Nanobody mutations against a YraN family protein

The target is a YraN family protein from Paenibacillaceae, and the sequence used may be just one domain of it.

Target sequence: MDETKKAGGASRSGGFDRRKRAGREAEEAAAKYLAAQGYAIIERNWRCRTGEIDLIAADGGVLVFVEVRSRRNPSRFGSAVEAFSSAKQAQVRSVASVYLAMSRQQARPVRFDAIAVTFGRDGSVSELRHIPGAF

The binder is a nanobody (VHH) of 121 residues, numbered sequentially rather than by an antibody scheme.

Starting design: QVQLQESGGGLVQAGGSLRLSCAASRSELIILRNNWYRQPPGMQRELVATINPNGKTDYADSVKGRFTISRDRARNTVYLQMNSLKPEDTGVYYCNALFHSRGSRTSILYWGQGTQVTVSS

Structure prediction before any mutation:
Amino acid sequence: MDETKKAGGASRSGGFDRRKRAGREAEEAAAKYLAAQGYAIIERNWRCRTGEIDLIAADGGVLVFVEVRSRRNPSRFGSAVEAFSSAKQAQVRSVASVYLAMSRQQARPVRFDAIAVTFGRDGSVSELRHIPGAF
Amino acid sequence: QVQLQESGGGLVQAGGSLRLSCAASRSELIILRNNWYRQPPGMQRELVATINPNGKTDYADSVKGRFTISRDRARNTVYLQMNSLKPEDTGVYYCNALFHSRGSRTSILYWGQGTQVTVSS
């Protein structure tokens, strides 16, 4: 499915609620995009003690760990890849290692992808940028 | 940044025809795929037609034989010719385009803002 329409109605609180909703909408848009590209979606928001991975998917035989970002205006902040700190990258790799061990998939080839979702003024997705192997 | 602009929607009697256009702004990006989607009133957006880089097309069963997707590379425009329109074809029609960034594996999906199609009985 292709649309990530913002729910109607008034927001009741400030920027934290808006960011959480935008994050969920971005993850949903990313999952729909990946499924449309033929990926199998395996997990969403998979968590362990060291952190969380937004999406885990399969691109054929390759297990793909995906981090998703939402943006409101792509022109002011540079590329989506630039948004992931080395600390975040290390966290994602740590969580992925735990997932692989628990699921007994350590021999499987892996990839770490980034997806940046840009929302237009009406709250719908205007751009989605997918960077395979971003980190 | 690429902008997609749909046009050609409107009100039409059942049995009639419309041609939708989706014009893409100039870009150094490589087009991998163009799609048309529609969103009927109160329903989820559904895929209608696809045209791949090699020109191969695919259609939803509900429109096969009535709708034709085509592309004019010189004008950076994708068309949806809609014939034998039915009231159930009513909805907002959206185009999107998947692009490839030269020199990297980055893919970029852009959506248009949509154009209304209303088919009266």

The target's site combines a strand running from S126 to P132, the loop residues S124 and V125, and the helix residues K32, Y33, A36 and Q37. At the start, the binder's CDR3 and framework W111 lie along the strand, while CDR1 reaches the helix. All structures and binding effects here are computed, not measured, and may be mistaken. Every mutation is in the binder, and each mutant is made from and compared with the running best, initially the starting design.

1. What do R105F, T106N and Y110S do in CDR3? R105 packs on target P132 and hydrogen-bonds to its backbone, near the like charge of target R111. T106 rests on target R129, and Y110 packs on and hydrogen-bonds to target E127. Result: The mutant is predicted to bind far worse, and no reliable pose emerges. Changing several strand contacts at once may remove too much support.

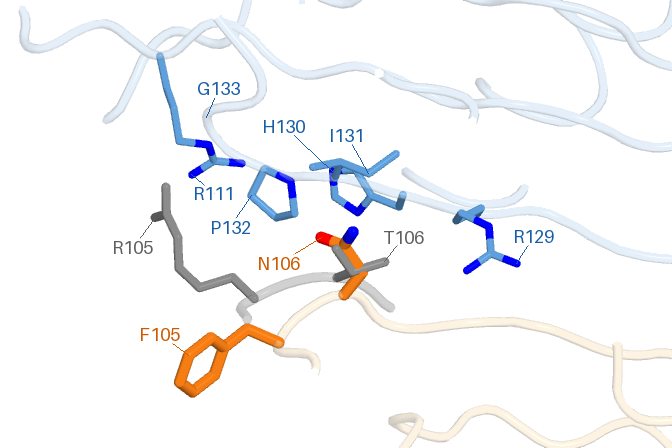
R105F and T106N laid onto the earlier pose near target R111, R129 and P132, with old side chains gray, new ones orange and target residues blue. Only one of the repeated predictions is pictured each time, with dashes for its possible hydrogen bonds; some don't hold up in repeat predictions, and the text doesn't count them.

2. How does CDR3 respond to L98I, L109F and Y110A? L98 grazes target Y33 and Q37, L109 pairs its backbone with target L128, and Y110 holds target E127. Result: The modelled interaction gets much weaker, with no dependable placement of the binder. Alanine cannot cover E127 as a ring does, and phenylalanine may crowd the paired backbones, but their effects cannot be separated.

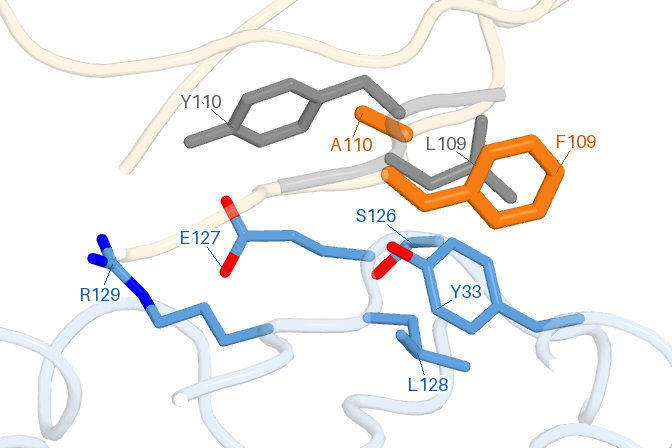
L109F and Y110A beside target Y33, E127 and L128.

3. What follows from R105L, L109A and Y110I? These CDR3 residues meet target P132, L128 and E127, respectively. Result: Predicted binding is far weaker, and the pose is again uncertain. All the mutants so far replace Y110, which hints that it matters without isolating it.

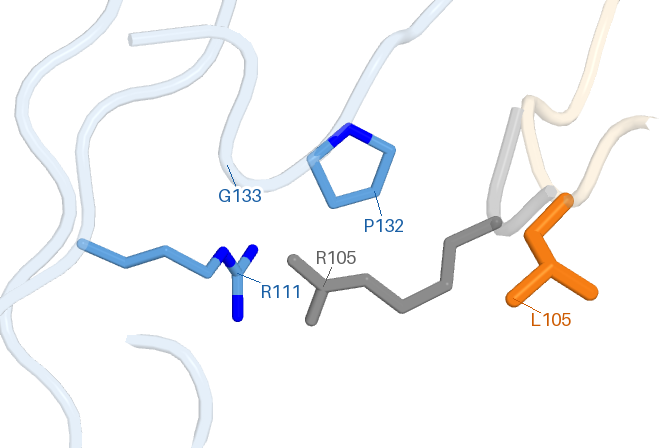
R105L laid onto the earlier pose near target R111, P132 and G133.

4. What happens with R33K in CDR1 and L98E and S107Y in CDR3? R33 hydrogen-bonds to target Q37, L98 lightly touches the same helix, and S107 pairs its backbone with target H130. Result: This mutant is predicted to bind much more weakly. The pose shifts, with Y107 packing on target E127 and R129 and pairing with L128 as well as H130. K33 and E98 make no lasting contact, R105 leaves target P132 and R111, and Y110 loses its hydrogen bond. A charge replacing leucine beside the helix is one plausible cause.

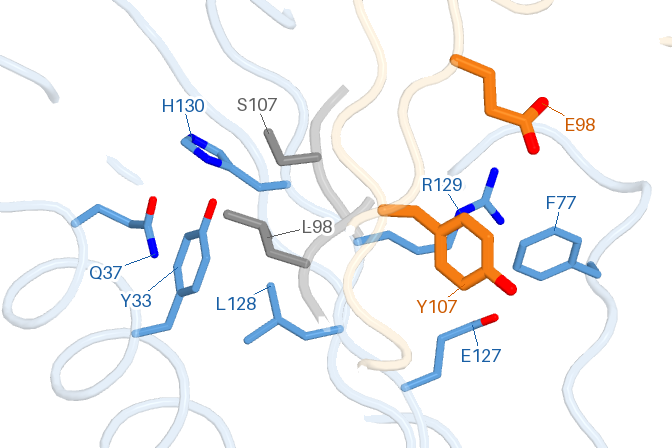
S107Y and L98E with target Y33, Q37, E127, R129 and H130.

5. Does P53S matter? This CDR2 proline has no stable contact with the target. Result: The modelled interaction gets stronger, and the mutant becomes the running best. S53 makes no stable contact either, and Y110 loses its hydrogen bond to target E127, so the contacts do not explain the gain. Removing proline's backbone constraint might let CDR2 settle differently.

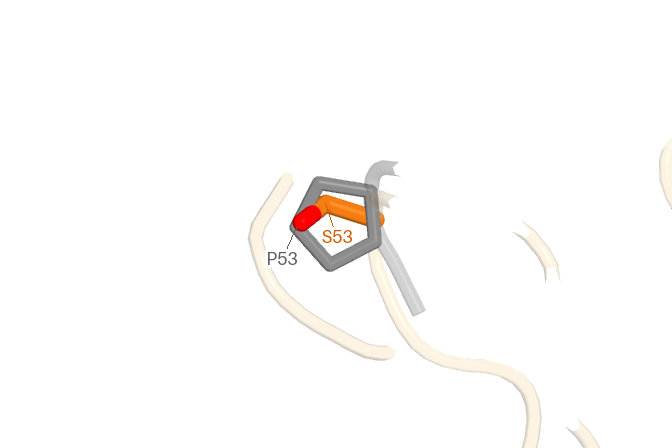
P53S, with no target residue near enough to draw.

6. How do H100Y, S101D and S107F fare in CDR3? H100 and S101 make no lasting target contact, while S107 pairs with the backbone of target H130. Result: The design is predicted to bind more tightly, and all three mutations are carried forward. F107 keeps the pairing and packs on target P132, which R105 stops doing, while Y100 and D101 remain out of contact. An aromatic ring suits proline's nonpolar surface, a likely contribution, although the credit is shared.

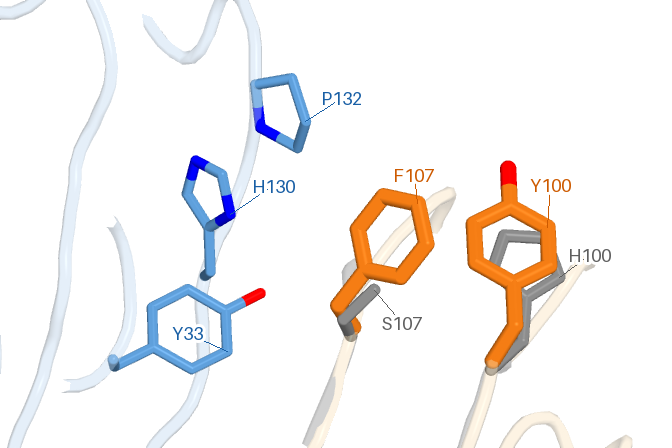
S107F and H100Y with target Y33, H130 and P132.

7. What is the effect of R33K, K56G and S104A? R33 hydrogen-bonds to target Q37, whereas K56 in CDR2 and S104 in CDR3 have no settled contact. Result: The mutant is predicted to bind far worse. K33 only brushes target A36 and Q37, and G56 and A104 gain nothing. The lost hydrogen bond may matter, but it could itself follow from the other mutations altering the loops.

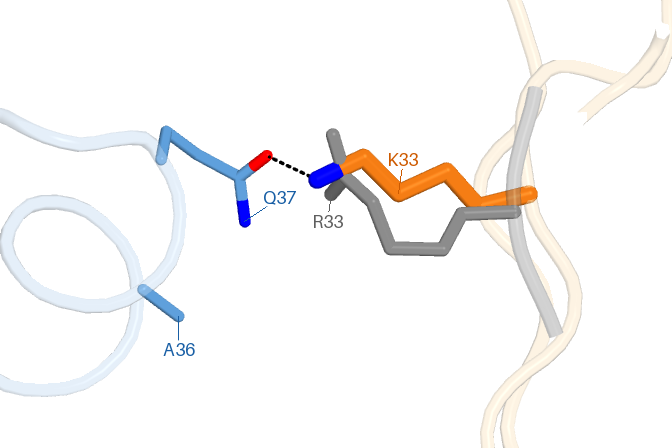
R33K beside target A36 and Q37.

8. What does N34T do? N34 follows R33 in CDR1 and has no lasting target contact. Result: Predicted binding is about the same, and the mutation is not kept. T34 also stays out of contact, consistent with a position that tolerates another small polar residue.

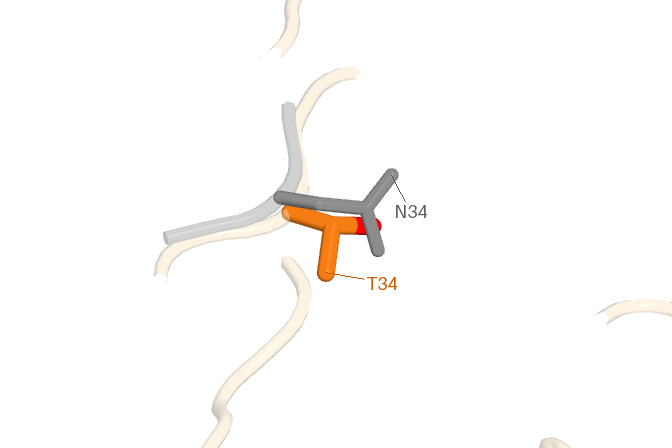
N34T, with no target residue close enough to show.

9. What comes of T106S alone? In the running best, this CDR3 threonine packs on target R129 and I131. Result: The modelled interaction gets much weaker. The pose shifts, and S106 has no stable contact. Serine lacks threonine's methyl group, which in this setting probably helps seat the loop against isoleucine and the nonpolar stem of arginine.

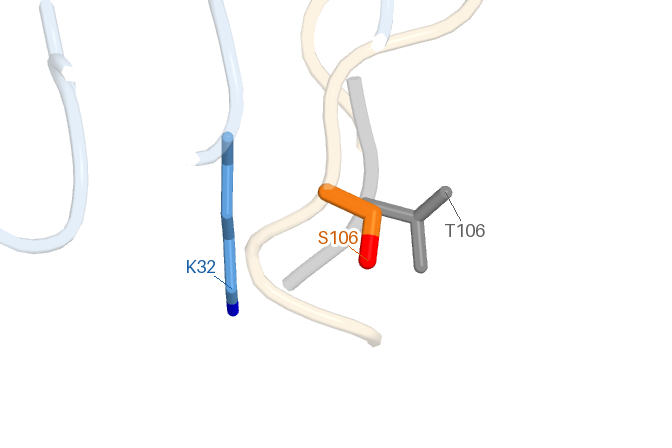
T106S near target K32, with the old binder laid onto the new pose.

10. How do E28T, R33K and N52K combine? R33 hydrogen-bonds to target Q37, while E28 in CDR1 and N52 in CDR2 have no steady partner on the target. Result: The mutant is predicted to bind better and becomes the running best, with all three mutations. K33 keeps the bond to Q37, so lysine can serve here, and its earlier loss of the bond probably depended on the accompanying mutations. T28 and K52 make no stable contact, leaving the gain unexplained by contacts.

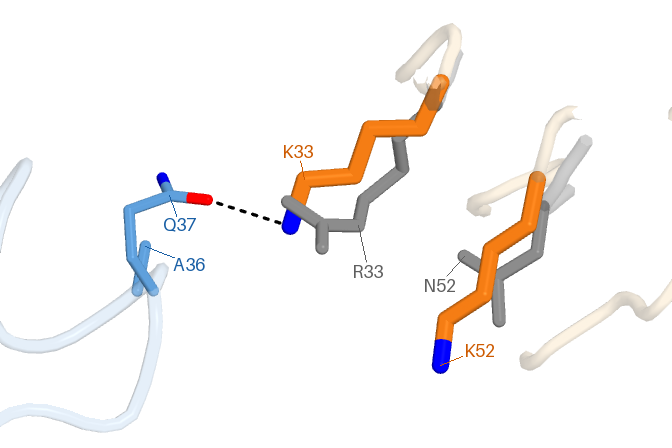
R33K and N52K with target A36 and Q37.

11. What about T28G, F99Y and T106S? T28 and the CDR3 residue F99 have no lasting contact, and T106 rests on target R129 and I131. Result: Binding is predicted to be far weaker. The pose moves, S106 retains only I131, and G28 and Y99 add no contact. This resembles T106S alone, though the other mutations may contribute.

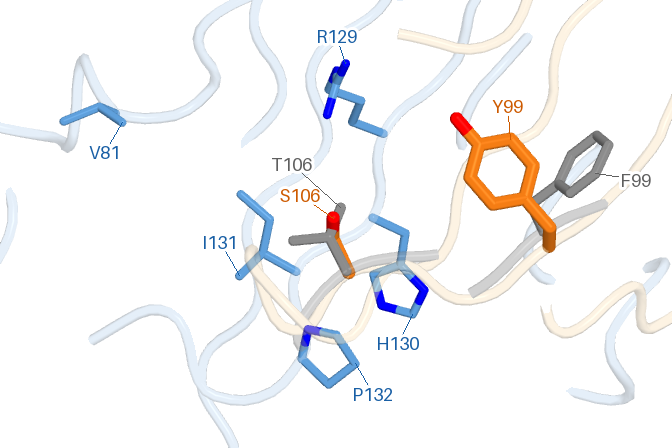
T106S and F99Y with target V81, R129, I131 and P132.

12. How does CDR3 take F99Y, F107Y and I108V? F99 is out of contact, F107 pairs with target H130 and covers P132, and I108 packs on target E127 and R129. Result: The mutant is predicted to bind worse. Every position keeps its contact pattern, so there is no obvious cause. Valine's smaller surface or the added hydroxyls could carry a subtle cost.

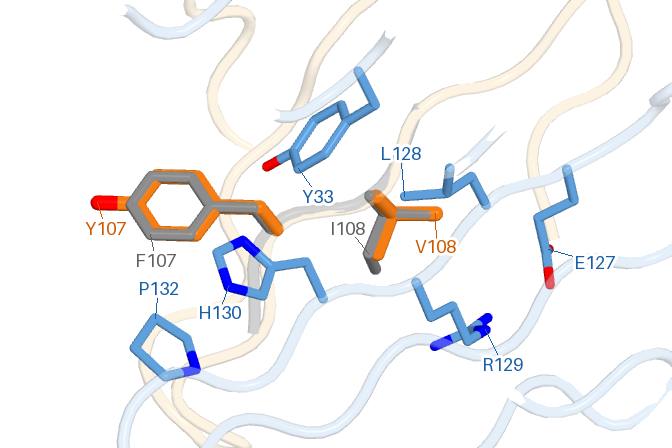
F107Y and I108V along target E127, R129, H130 and P132.

13. What if F107Y and I108V come with T106S? The original residues together cover target E127, R129, H130, I131 and P132. Result: The modelled interaction is essentially unchanged, and the running best stays. Y107 and V108 preserve their contacts, while S106 packs on R129 and I131 and hydrogen-bonds to R129. That target arginine also gains a salt bridge from binder D101 and a hydrogen bond from binder S104. These polar contacts may offset the missing methyl, so serine's cost seems to depend on its neighbors.

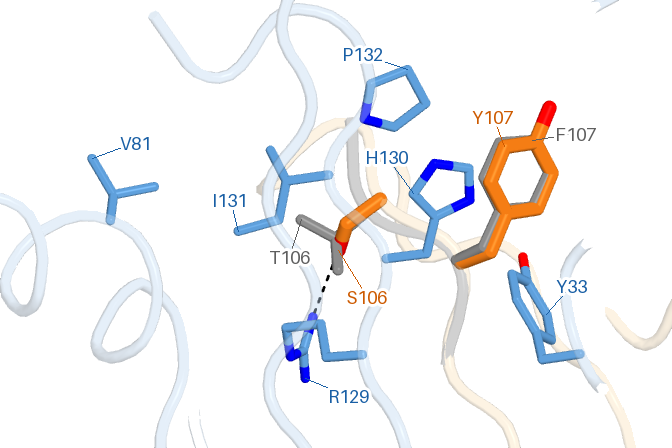
F107Y and T106S with target R129, H130, I131 and P132.

14. What does Y110W do? The CDR3 tyrosine packs on target E127. Result: The design is predicted to bind much more weakly. W110 still rests on E127, but the pose shifts and K33 loses its bond to target Q37. The larger ring probably fits only by moving the binder.

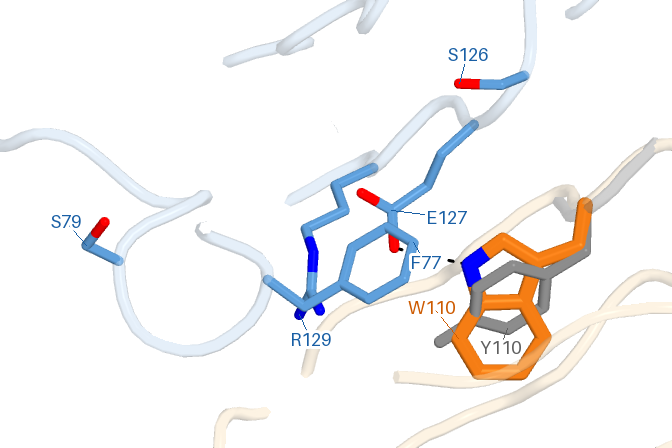
Y110W near target F77, S126, E127 and R129.

15. How do R105Y, F107I and L109I perform in CDR3? R105 now only skims target H130, I131 and P132. F107 covers P132 and pairs with H130, and L109 pairs with target L128. Result: The modelled interaction gets far weaker. Y105 remains peripheral, I107 loses P132, and I109 adds packing on target Y33 and L128. The backbone pairing survives, so the lost ring contact is a plausible cause, and the extra packing does not rescue the mutant.

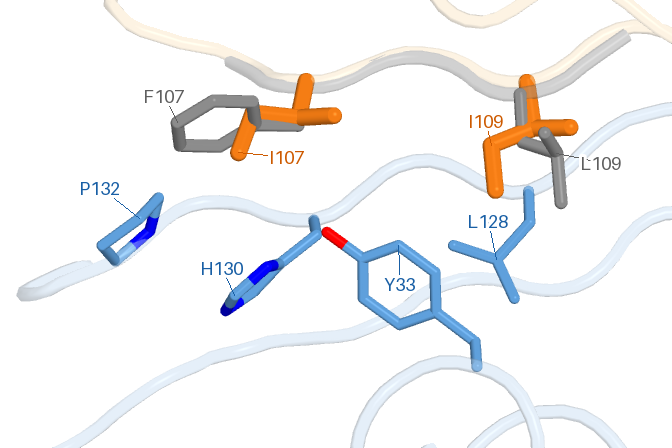
F107I and L109I with target Y33, L128, H130 and P132.

16. What is the outcome of T106F, F107M and L109N? In these CDR3 positions, T106 packs on target R129 and I131, F107 meets H130 and P132, and L109 pairs with L128. Result: The mutant is predicted to bind far worse, with no trustworthy pose. Added bulk at 106, a lost ring at 107 and a polar residue at 109 could each disturb the fit.

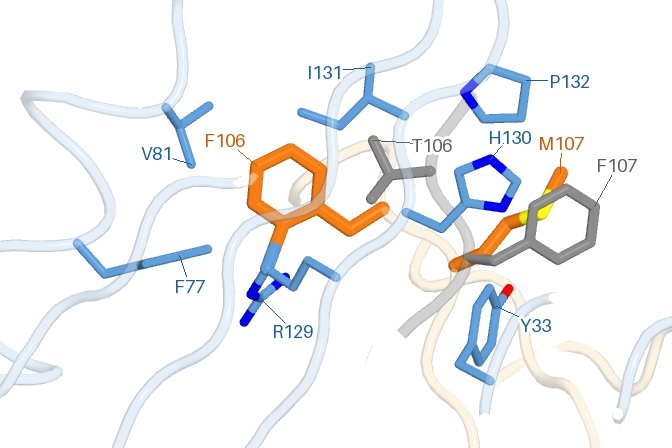
T106F and F107M near target R129, H130, I131 and P132.

The overall best is mutant 10, carrying E28T, R33K, N52K, P53S, H100Y, S101D and S107F. It is predicted to bind far better than the starting design, and its interface is modelled with confidence.

Final design: QVQLQESGGGLVQAGGSLRLSCAASRSTLIILKNNWYRQPPGMQRELVATIKSNGKTDYADSVKGRFTISRDRARNTVYLQMNSLKPEDTGVYYCNALFYDRGSRTFILYWGQGTQVTVSS

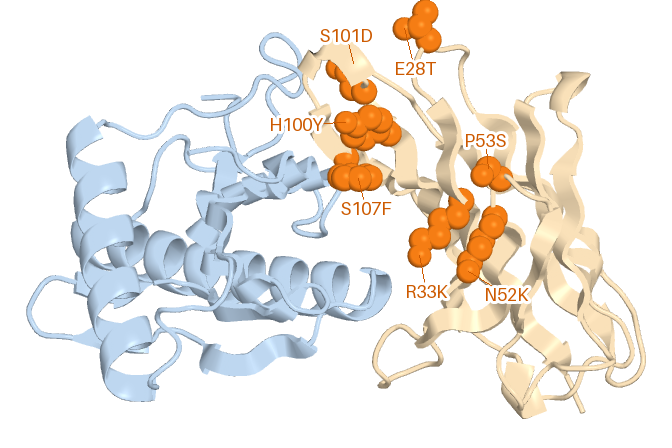
The final complex, with the target pale blue, the binder pale orange and the side chains that differ from the start as orange spheres.

The predictions favor a binder that pairs with the target's strand, with backbone hydrogen bonds from F107, L109 and W111 to target H130, L128 and S126. Along it, they favor threonine at 106 against target R129 and I131, an aromatic ring at 107 over P132, and a branched nonpolar residue at 108 across E127 and R129. Tyrosine at 110 packs on target E127, where its hydrogen bond appears dispensable. L109 and W111 are best retained, though the former changed only alongside other mutations and the latter, which packs on target V125 and S126, never changed. At 33, lysine or arginine supplies a long hydrogen-bond donor for target Q37. Away from the interface, serine is favored over proline at 53. The predictions argue against tryptophan at 110, serine at 106 without compensating contacts, and replacing several strand-facing residues with very different side chains at once.